# Side-chain choices for a minibinder against a bacterial STAS domain

The target is a bacterial STAS domain-containing protein, and the sequence used here may be just one domain of it.

Target sequence: MNLKTKIMALRITEQNGIFFLEGAINVSTTLNFQNHLESILNQKKGLTIDVENVTEIDPSGMQVLRELYSKAQSKKRPFFVVGTGCKEIYDDFLHTCAA

The site of interest spans strands, helices and loops, mixing aromatic and aliphatic side chains with several lysines. The binder is a 94-residue miniprotein.

Starting binder: SNPPLSDIELDALIVKVFEKYLEELVEKYGLGILIRPEKKDEKTREVVMHAPTDSFEGEYSLEISKDESPEEIEEEIKELVEEVREDIEEAENN

Computed backbone of the complex, before any changes:
Amino acid sequence: MNLKTKIMALRITEQNGIFFLEGAINVSTTLNFQNHLESILNQKKGLTIDVENVTEIDPSGMQVLRELYSKAQSKKRPFFVVGTGCKEIYDDFLHTCAA
Amino acid sequence: SNPPLSDIELDALIVKVFEKYLEELVEKYGLGILIRPEKKDEKTREVVMHAPTDSFEGEYSLEISKDESPEEIEEEIKELVEEVREDIEEAENN
């Protein structure tokens, strides 16, 4: 890929209802990331994220992902995690959000 | 020689089919559902679904292969969702 626009630390694009995350989910990107995905969750019947091209998730990034899942669960809407690495995120959700 | 579905294309198909058949269930019971298509090998996904309700919590799995037709994949997912619906309706009847 040869983007003219500045490659951000995290880029979010949508294809076929799946939101593709590319880059880092960390303390420098979490606020904008959270605002974007929470807006999508409020507008849509659910949220699907693809983590194939996520290069880093630090503790603050993982916390935002947990908050998104918790909101989807409280609104009784499906939350899909796909792509390589999705198992670790899914397992984190179950250990952290199962209460 | 045939271009296989990419991982992204297979995951998108799986998600679209689940969304199609889960829509009524989610609306009726207000479920928070988490679905994870786990790559088992280059062709295969183990799809795991966690379907919690207030009185029932279920985890379901299905193996989907790129060797299956889209129609076969849709039918397998439809059958799984029907099983989930039956289990939830049984639990909701107390």

Nothing here has been tested in an assay: all structures and effects on binding are a model's predictions. Each variant makes one substitution in the current lead, the best binder so far. The starting binder cannot be placed reliably on the target, so its contacts are unknown.

## 1. p.Glu38Ser

Problem: Binder Glu38 sits in the first strand. What happens when small, neutral serine replaces this acid?

Solution: Predicted affinity falls, and glutamate stays. Neither version docks convincingly, so contacts cannot explain the loss.

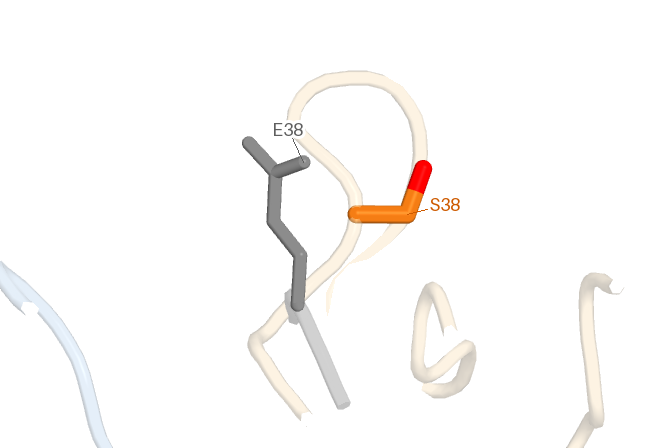
The p.Glu38Ser site, with the old binder overlaid on the new pose and no target residue near enough to draw; close-ups show old side chains gray, new ones orange and target residues blue. Each close-up shows one of several predicted models, with close polar atoms joined by dashes; some don't hold up in repeat predictions, and the text doesn't count them.

## 2. p.Ile35Leu

Problem: Does it matter if binder Ile35, in the first strand, becomes its isomer leucine?

Solution: Predicted binding is essentially unchanged, and the current lead stands. Placement remains uncertain, but the similar size and hydrophobicity may explain the tie.

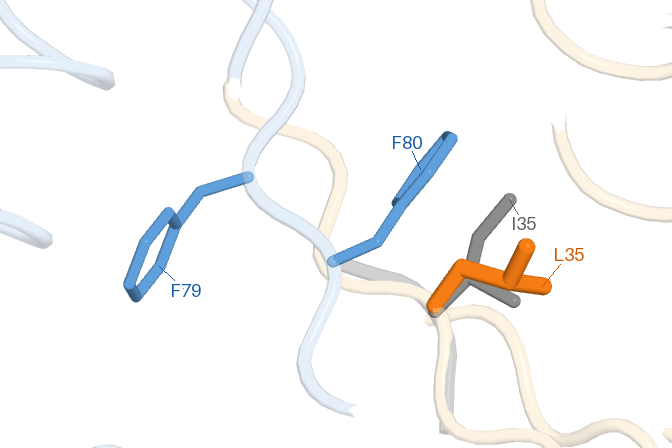
The p.Ile35Leu substitution beside target Phe79 and Phe80.

## 3. p.Leu34Thr

Problem: Threonine generally suits strands. How does it fare in place of the binder's first-strand Leu34?

Solution: The substitution is computed to be unfavorable and is dropped. No dependable contacts emerge, though the smaller, more polar side chain may give up useful hydrophobic surface.

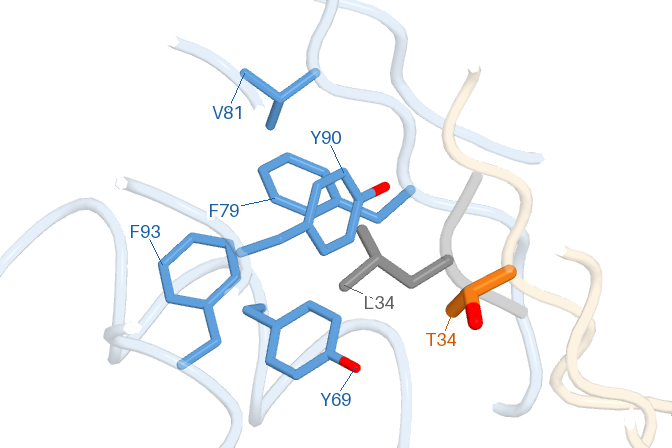
The p.Leu34Thr substitution with target Tyr69, Phe79, Val81, Tyr90 and Phe93.

## 4. p.Leu34Asp

Problem: What if the same leucine becomes negatively charged aspartate?

Solution: Predicted binding is reduced, and Leu34 is kept. The complex is unresolved, but two losses with polar replacements suggest that this position prefers a sizeable nonpolar group.

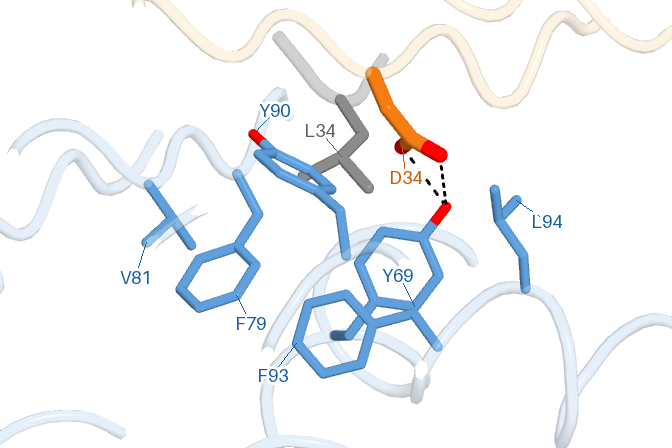
The p.Leu34Asp substitution among target Tyr69, Phe79, Val81, Tyr90, Phe93 and Leu94.

## 5. p.Asp11Met

Problem: Binder Asp11 lies in the first helix. What comes of trading its charge for flexible, nonpolar methionine?

Solution: Predicted affinity holds about level, so aspartate remains. Extra hydrophobic surface here does not settle the binder onto the target.

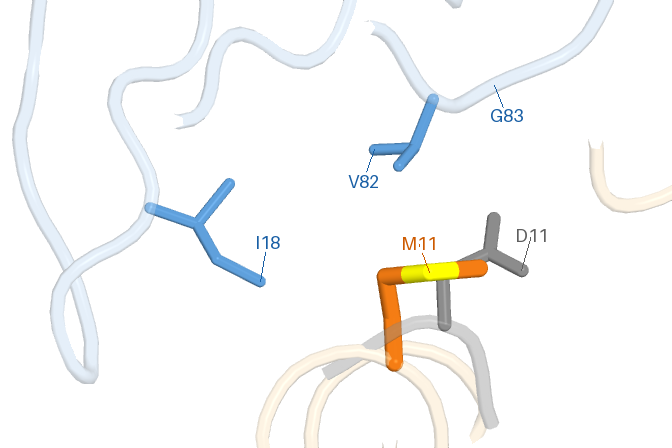
The p.Asp11Met substitution near target Ile18, Val82 and Gly83.

## 6. p.Arg36Asn

Problem: How does the binder respond when long, positive Arg36 in its first strand becomes short, neutral asparagine?

Solution: Predicted binding is effectively unchanged, and arginine stays. Its charge and reach seem dispensable in this uncertainly docked binder.

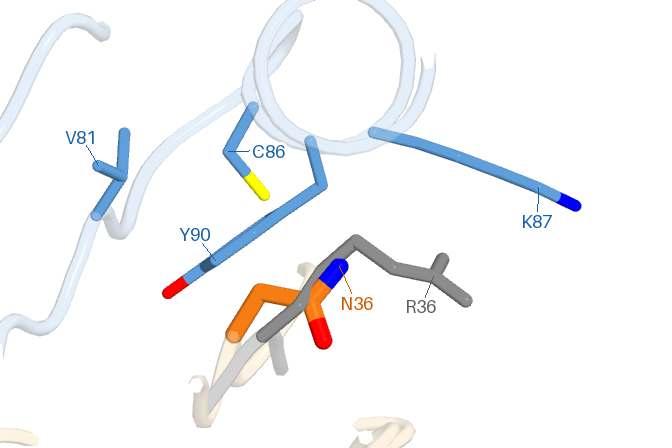
The p.Arg36Asn substitution with target Val81, Cys86, Lys87 and Tyr90.

## 7. p.Leu31Ile

Problem: Binder Leu31 occupies a loop. What does isoleucine, which branches closer to the backbone, do there?

Solution: Predicted affinity hardly moves, and leucine is retained. Contacts remain unknown, but the loop appears to accept either hydrophobic shape.

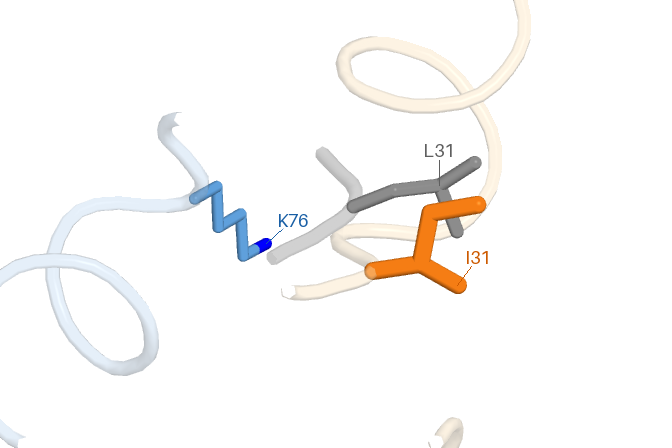
The p.Leu31Ile substitution beside target Lys76.

## 8. p.Arg36Pro

Problem: What follows when proline's rigid ring replaces the binder's first-strand Arg36?

Solution: Predicted affinity falls, and the variant, still without a reliable placement, is set aside. Since asparagine is tolerated, lost charge is an unlikely cause. Proline restricts the backbone and lacks an amide hydrogen, which may disturb the strand here.

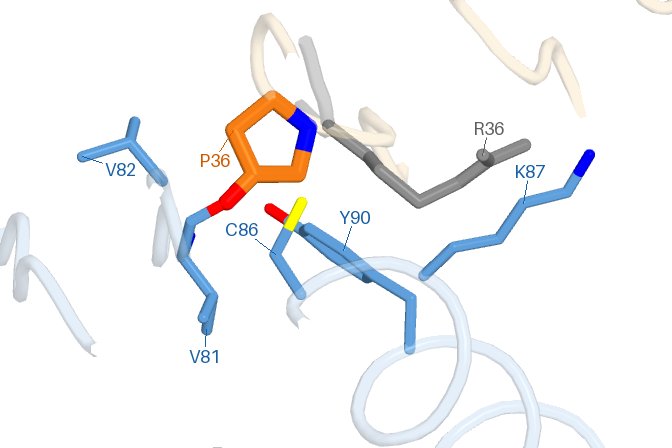
The p.Arg36Pro substitution with target Val81, Val82, Cys86, Lys87 and Tyr90.

## 9. p.His50Phe

Problem: Binder His50 belongs to the second strand. Does exchanging its polar ring for phenylalanine's nonpolar one make a difference?

Solution: Predicted binding is about the same, so histidine stays. The modelled complex is too uncertain to say why.

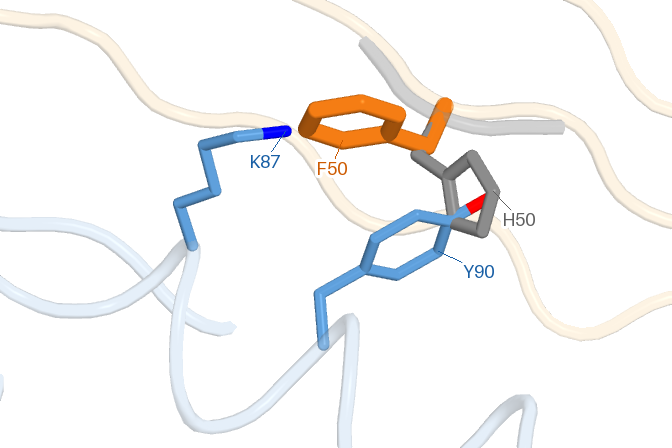
The p.His50Phe substitution near target Lys87 and Tyr90, with the old binder overlaid on the new pose.

## 10. p.Leu31Lys

Problem: How does positively charged lysine fare in place of Leu31 in the binder's loop?

Solution: This variant is computed to be unfavorable and is not kept. Given isoleucine's tie, the position may prefer nonpolar side chains, although no trustworthy contacts confirm that.

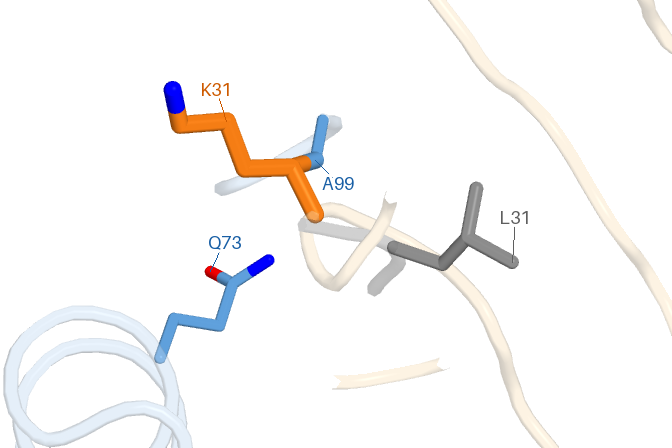
The p.Leu31Lys substitution near target Gln73 and Ala99, with the old binder overlaid on the new pose.

## 11. p.Lys16Leu

Problem: Leucine is a good helix former. What is its effect in place of Lys16 in the binder's first helix?

Solution: Predicted binding is reduced, so lysine remains. With the binder's orientation in doubt, the cause is unclear.

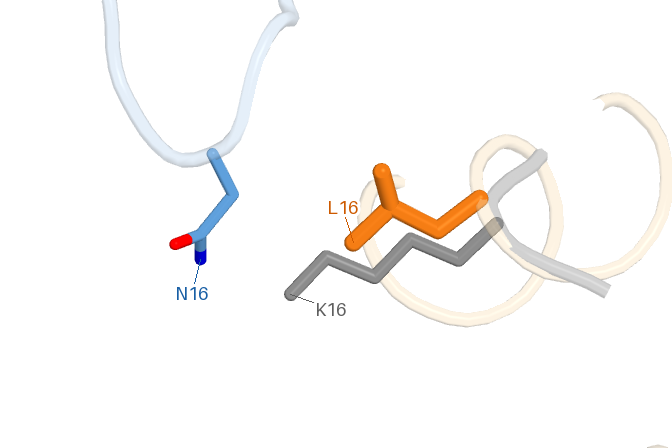
The p.Lys16Leu substitution beside target Asn16.

## 12. p.Glu19Gln

Problem: What if Glu19, in the same binder helix, becomes glutamine, keeping its shape but losing its charge?

Solution: Predicted affinity is nearly unchanged, and glutamate stays. The charge seems to matter little while docking is unsettled.

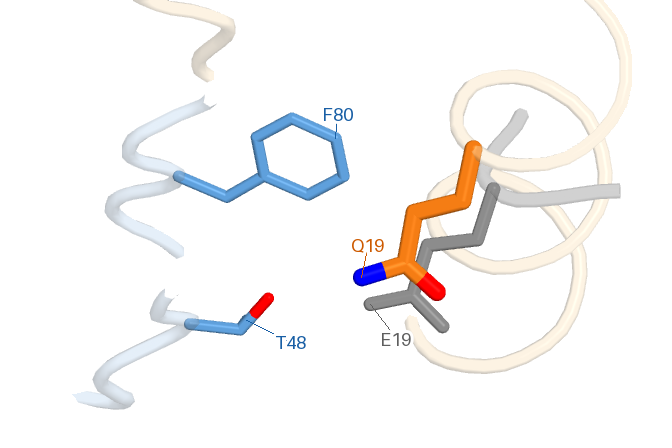
The p.Glu19Gln substitution with target Thr48 and Phe80.

## 13. p.Tyr29Arg

Problem: Binder Tyr29 ends the first helix. What does swapping this aromatic residue for charged arginine do?

Solution: The variant roughly matches the current lead in predicted binding and is not adopted. There are no firm contacts to interpret.

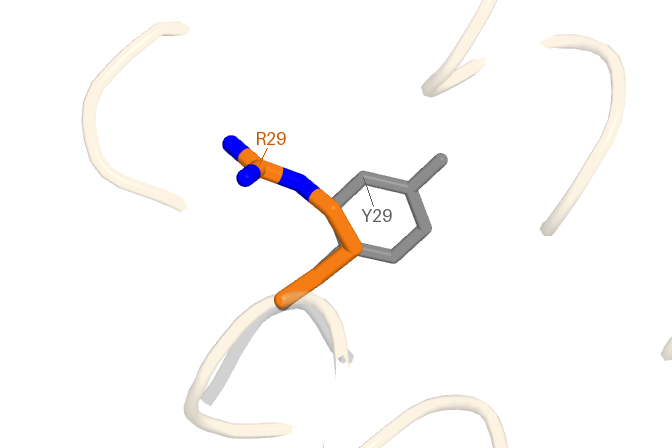
The p.Tyr29Arg site, with the old binder overlaid on the new pose and no target residue within drawing range.

## 14. p.Arg36Gln

Problem: Glutamine reaches one carbon farther than asparagine. How does it compare with binder Arg36?

Solution: Predicted binding is practically unchanged, and arginine remains. Placement is still doubtful, but tolerance of both amides supports a backbone explanation for the proline result.

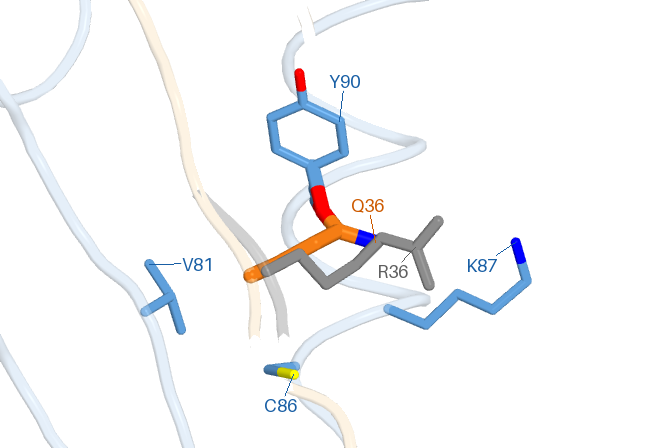
The p.Arg36Gln substitution with target Val81, Cys86, Lys87 and Tyr90.

## 15. p.Ile33Ser

Problem: Binder Ile33, in the first strand, has no established target contacts. What happens when small, polar serine takes its place?

Solution: Predicted affinity rises sharply, and this variant becomes the current lead. The binder now has a credible position, with Ser33 resting against target Pro78 and making a backbone-to-backbone hydrogen bond with target Phe79. That bond does not use serine's hydroxyl, so size may be what counts: bulky isoleucine could keep the two backbones from approaching.

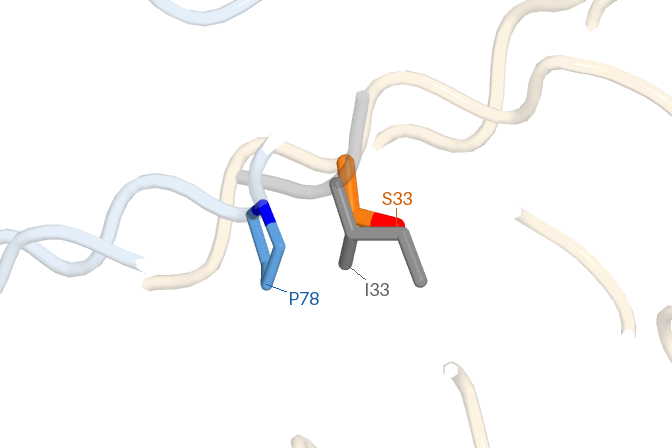
The p.Ile33Ser substitution beside target Pro78.

## 16. p.Gly30Tyr

Problem: In the current lead, loop residue Gly30 only grazes target Lys76. What does adding tyrosine's large ring do?

Solution: Predicted binding is essentially unchanged, so glycine stays. Tyr30 does lie against target Lys76, but contact with a flexible lysine may be worth little, or be offset by the loss of glycine's backbone freedom.

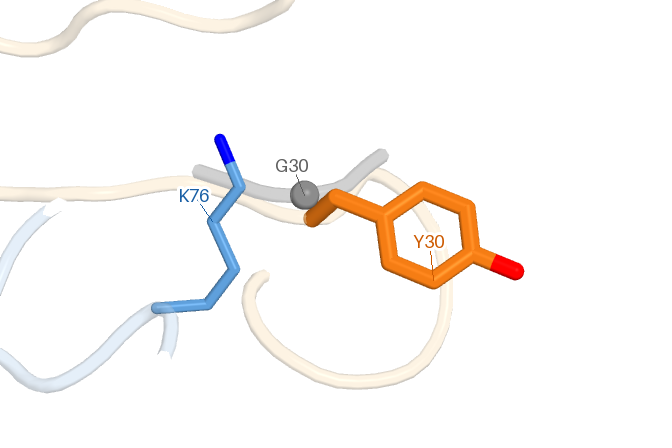
The p.Gly30Tyr substitution beside target Lys76.

## 17. p.Glu38Ala

Problem: The binder's first-strand Glu38 now makes marginal contact with target Lys87. What comes of trimming it to alanine?

Solution: The substitution is computed to be favorable and joins Ser33 in the current lead. Ala38 merely brushes target Cys86 and Lys87, so contacts do not readily explain the gain. Serine also removes the charge yet is unfavorable in the starting binder. The difference could reflect alanine's nonpolar methyl group or the presence of Ser33.

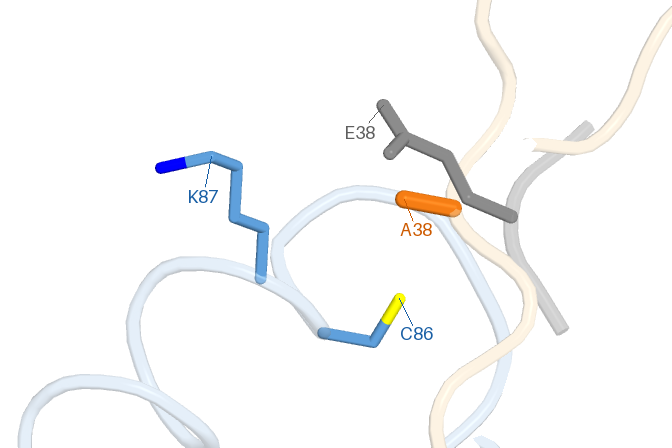
The p.Glu38Ala substitution with target Cys86 and Lys87.

## 18. p.Pro37Ile

Problem: Binder Pro37, in the first strand, sits against target Val82. How does isoleucine fare there?

Solution: Predicted binding is improved, and the substitution is kept. Ile37 retains the Val82 contact and adds backbone hydrogen bonds with target Val81 and Gly83. Isoleucine supplies the amide hydrogen that proline lacks and favors an extended backbone, which probably lengthens the strand pairing.

Elsewhere, binder Ile8 gains contact with target Asn16. Binder Val48 loses its contact with target Tyr90, and binder Asp54 its salt bridge with target Lys76.

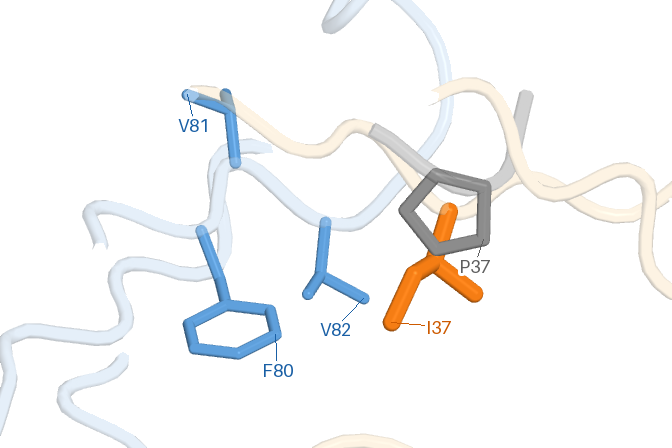
The p.Pro37Ile substitution with target Phe80, Val81 and Val82.

## The resulting design

The best design overall is p.Ile33Ser + p.Pro37Ile + p.Glu38Ala. Its predicted binding is greatly improved over the start, and its interface is modelled with confidence.

Final binder: SNPPLSDIELDALIVKVFEKYLEELVEKYGLGSLIRIAKKDEKTREVVMHAPTDSFEGEYSLEISKDESPEEIEEEIKELVEEVREDIEEAENN

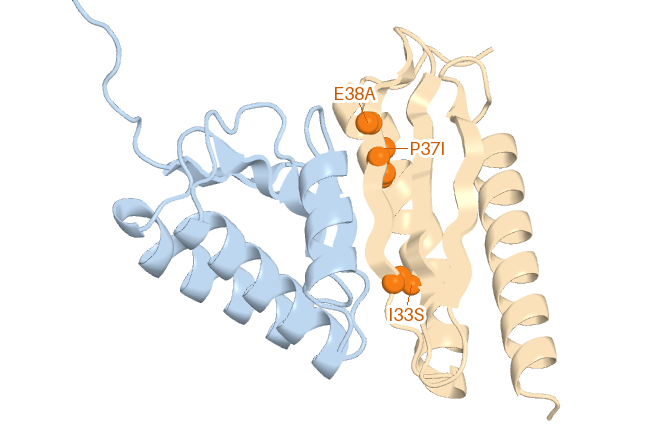
The whole final complex, with the target pale blue, the binder pale orange and side chains that differ from the start as orange spheres.

## What this target wants from a binder

The predictions favor a binder strand that pairs with the target's backbone. Binder Ser33, Ile35 and Ile37 together hydrogen-bond to target Phe79, Val81 and Gly83. This arrangement appears to suit a small residue at binder position 33, a strand-forming hydrophobic residue with an amide hydrogen at 37, and alanine at 38.

Hydrophobic packing surrounds the pairing. Binder Leu34 nestles among target Tyr69, Phe79, Tyr90, Phe93 and Leu94, which plausibly explains its preference for a nonpolar side chain. Binder Val15, Phe18, Glu19 and Ile35 cover target Phe80, while binder Ile8 meets target Gln15, Asn16 and Phe20.

Polar residues complete the modelled interface. Binder Arg36, His50 and Glu59 contact target Tyr90, and binder Glu23 forms a salt bridge with target Lys45. Their individual value is uncertain, and the ties at binder positions 11, 19, 35, 36 and 50 all come from poorly placed binders, so that tolerance may not carry over.

In the binder, the predictions argue against isoleucine's bulk at 33, small polar or acidic residues at 34, proline at 36 or 37, lysine at 31 and leucine at 16. Above all, they favor side chains that seem to leave the strand free to approach the target and pair with it.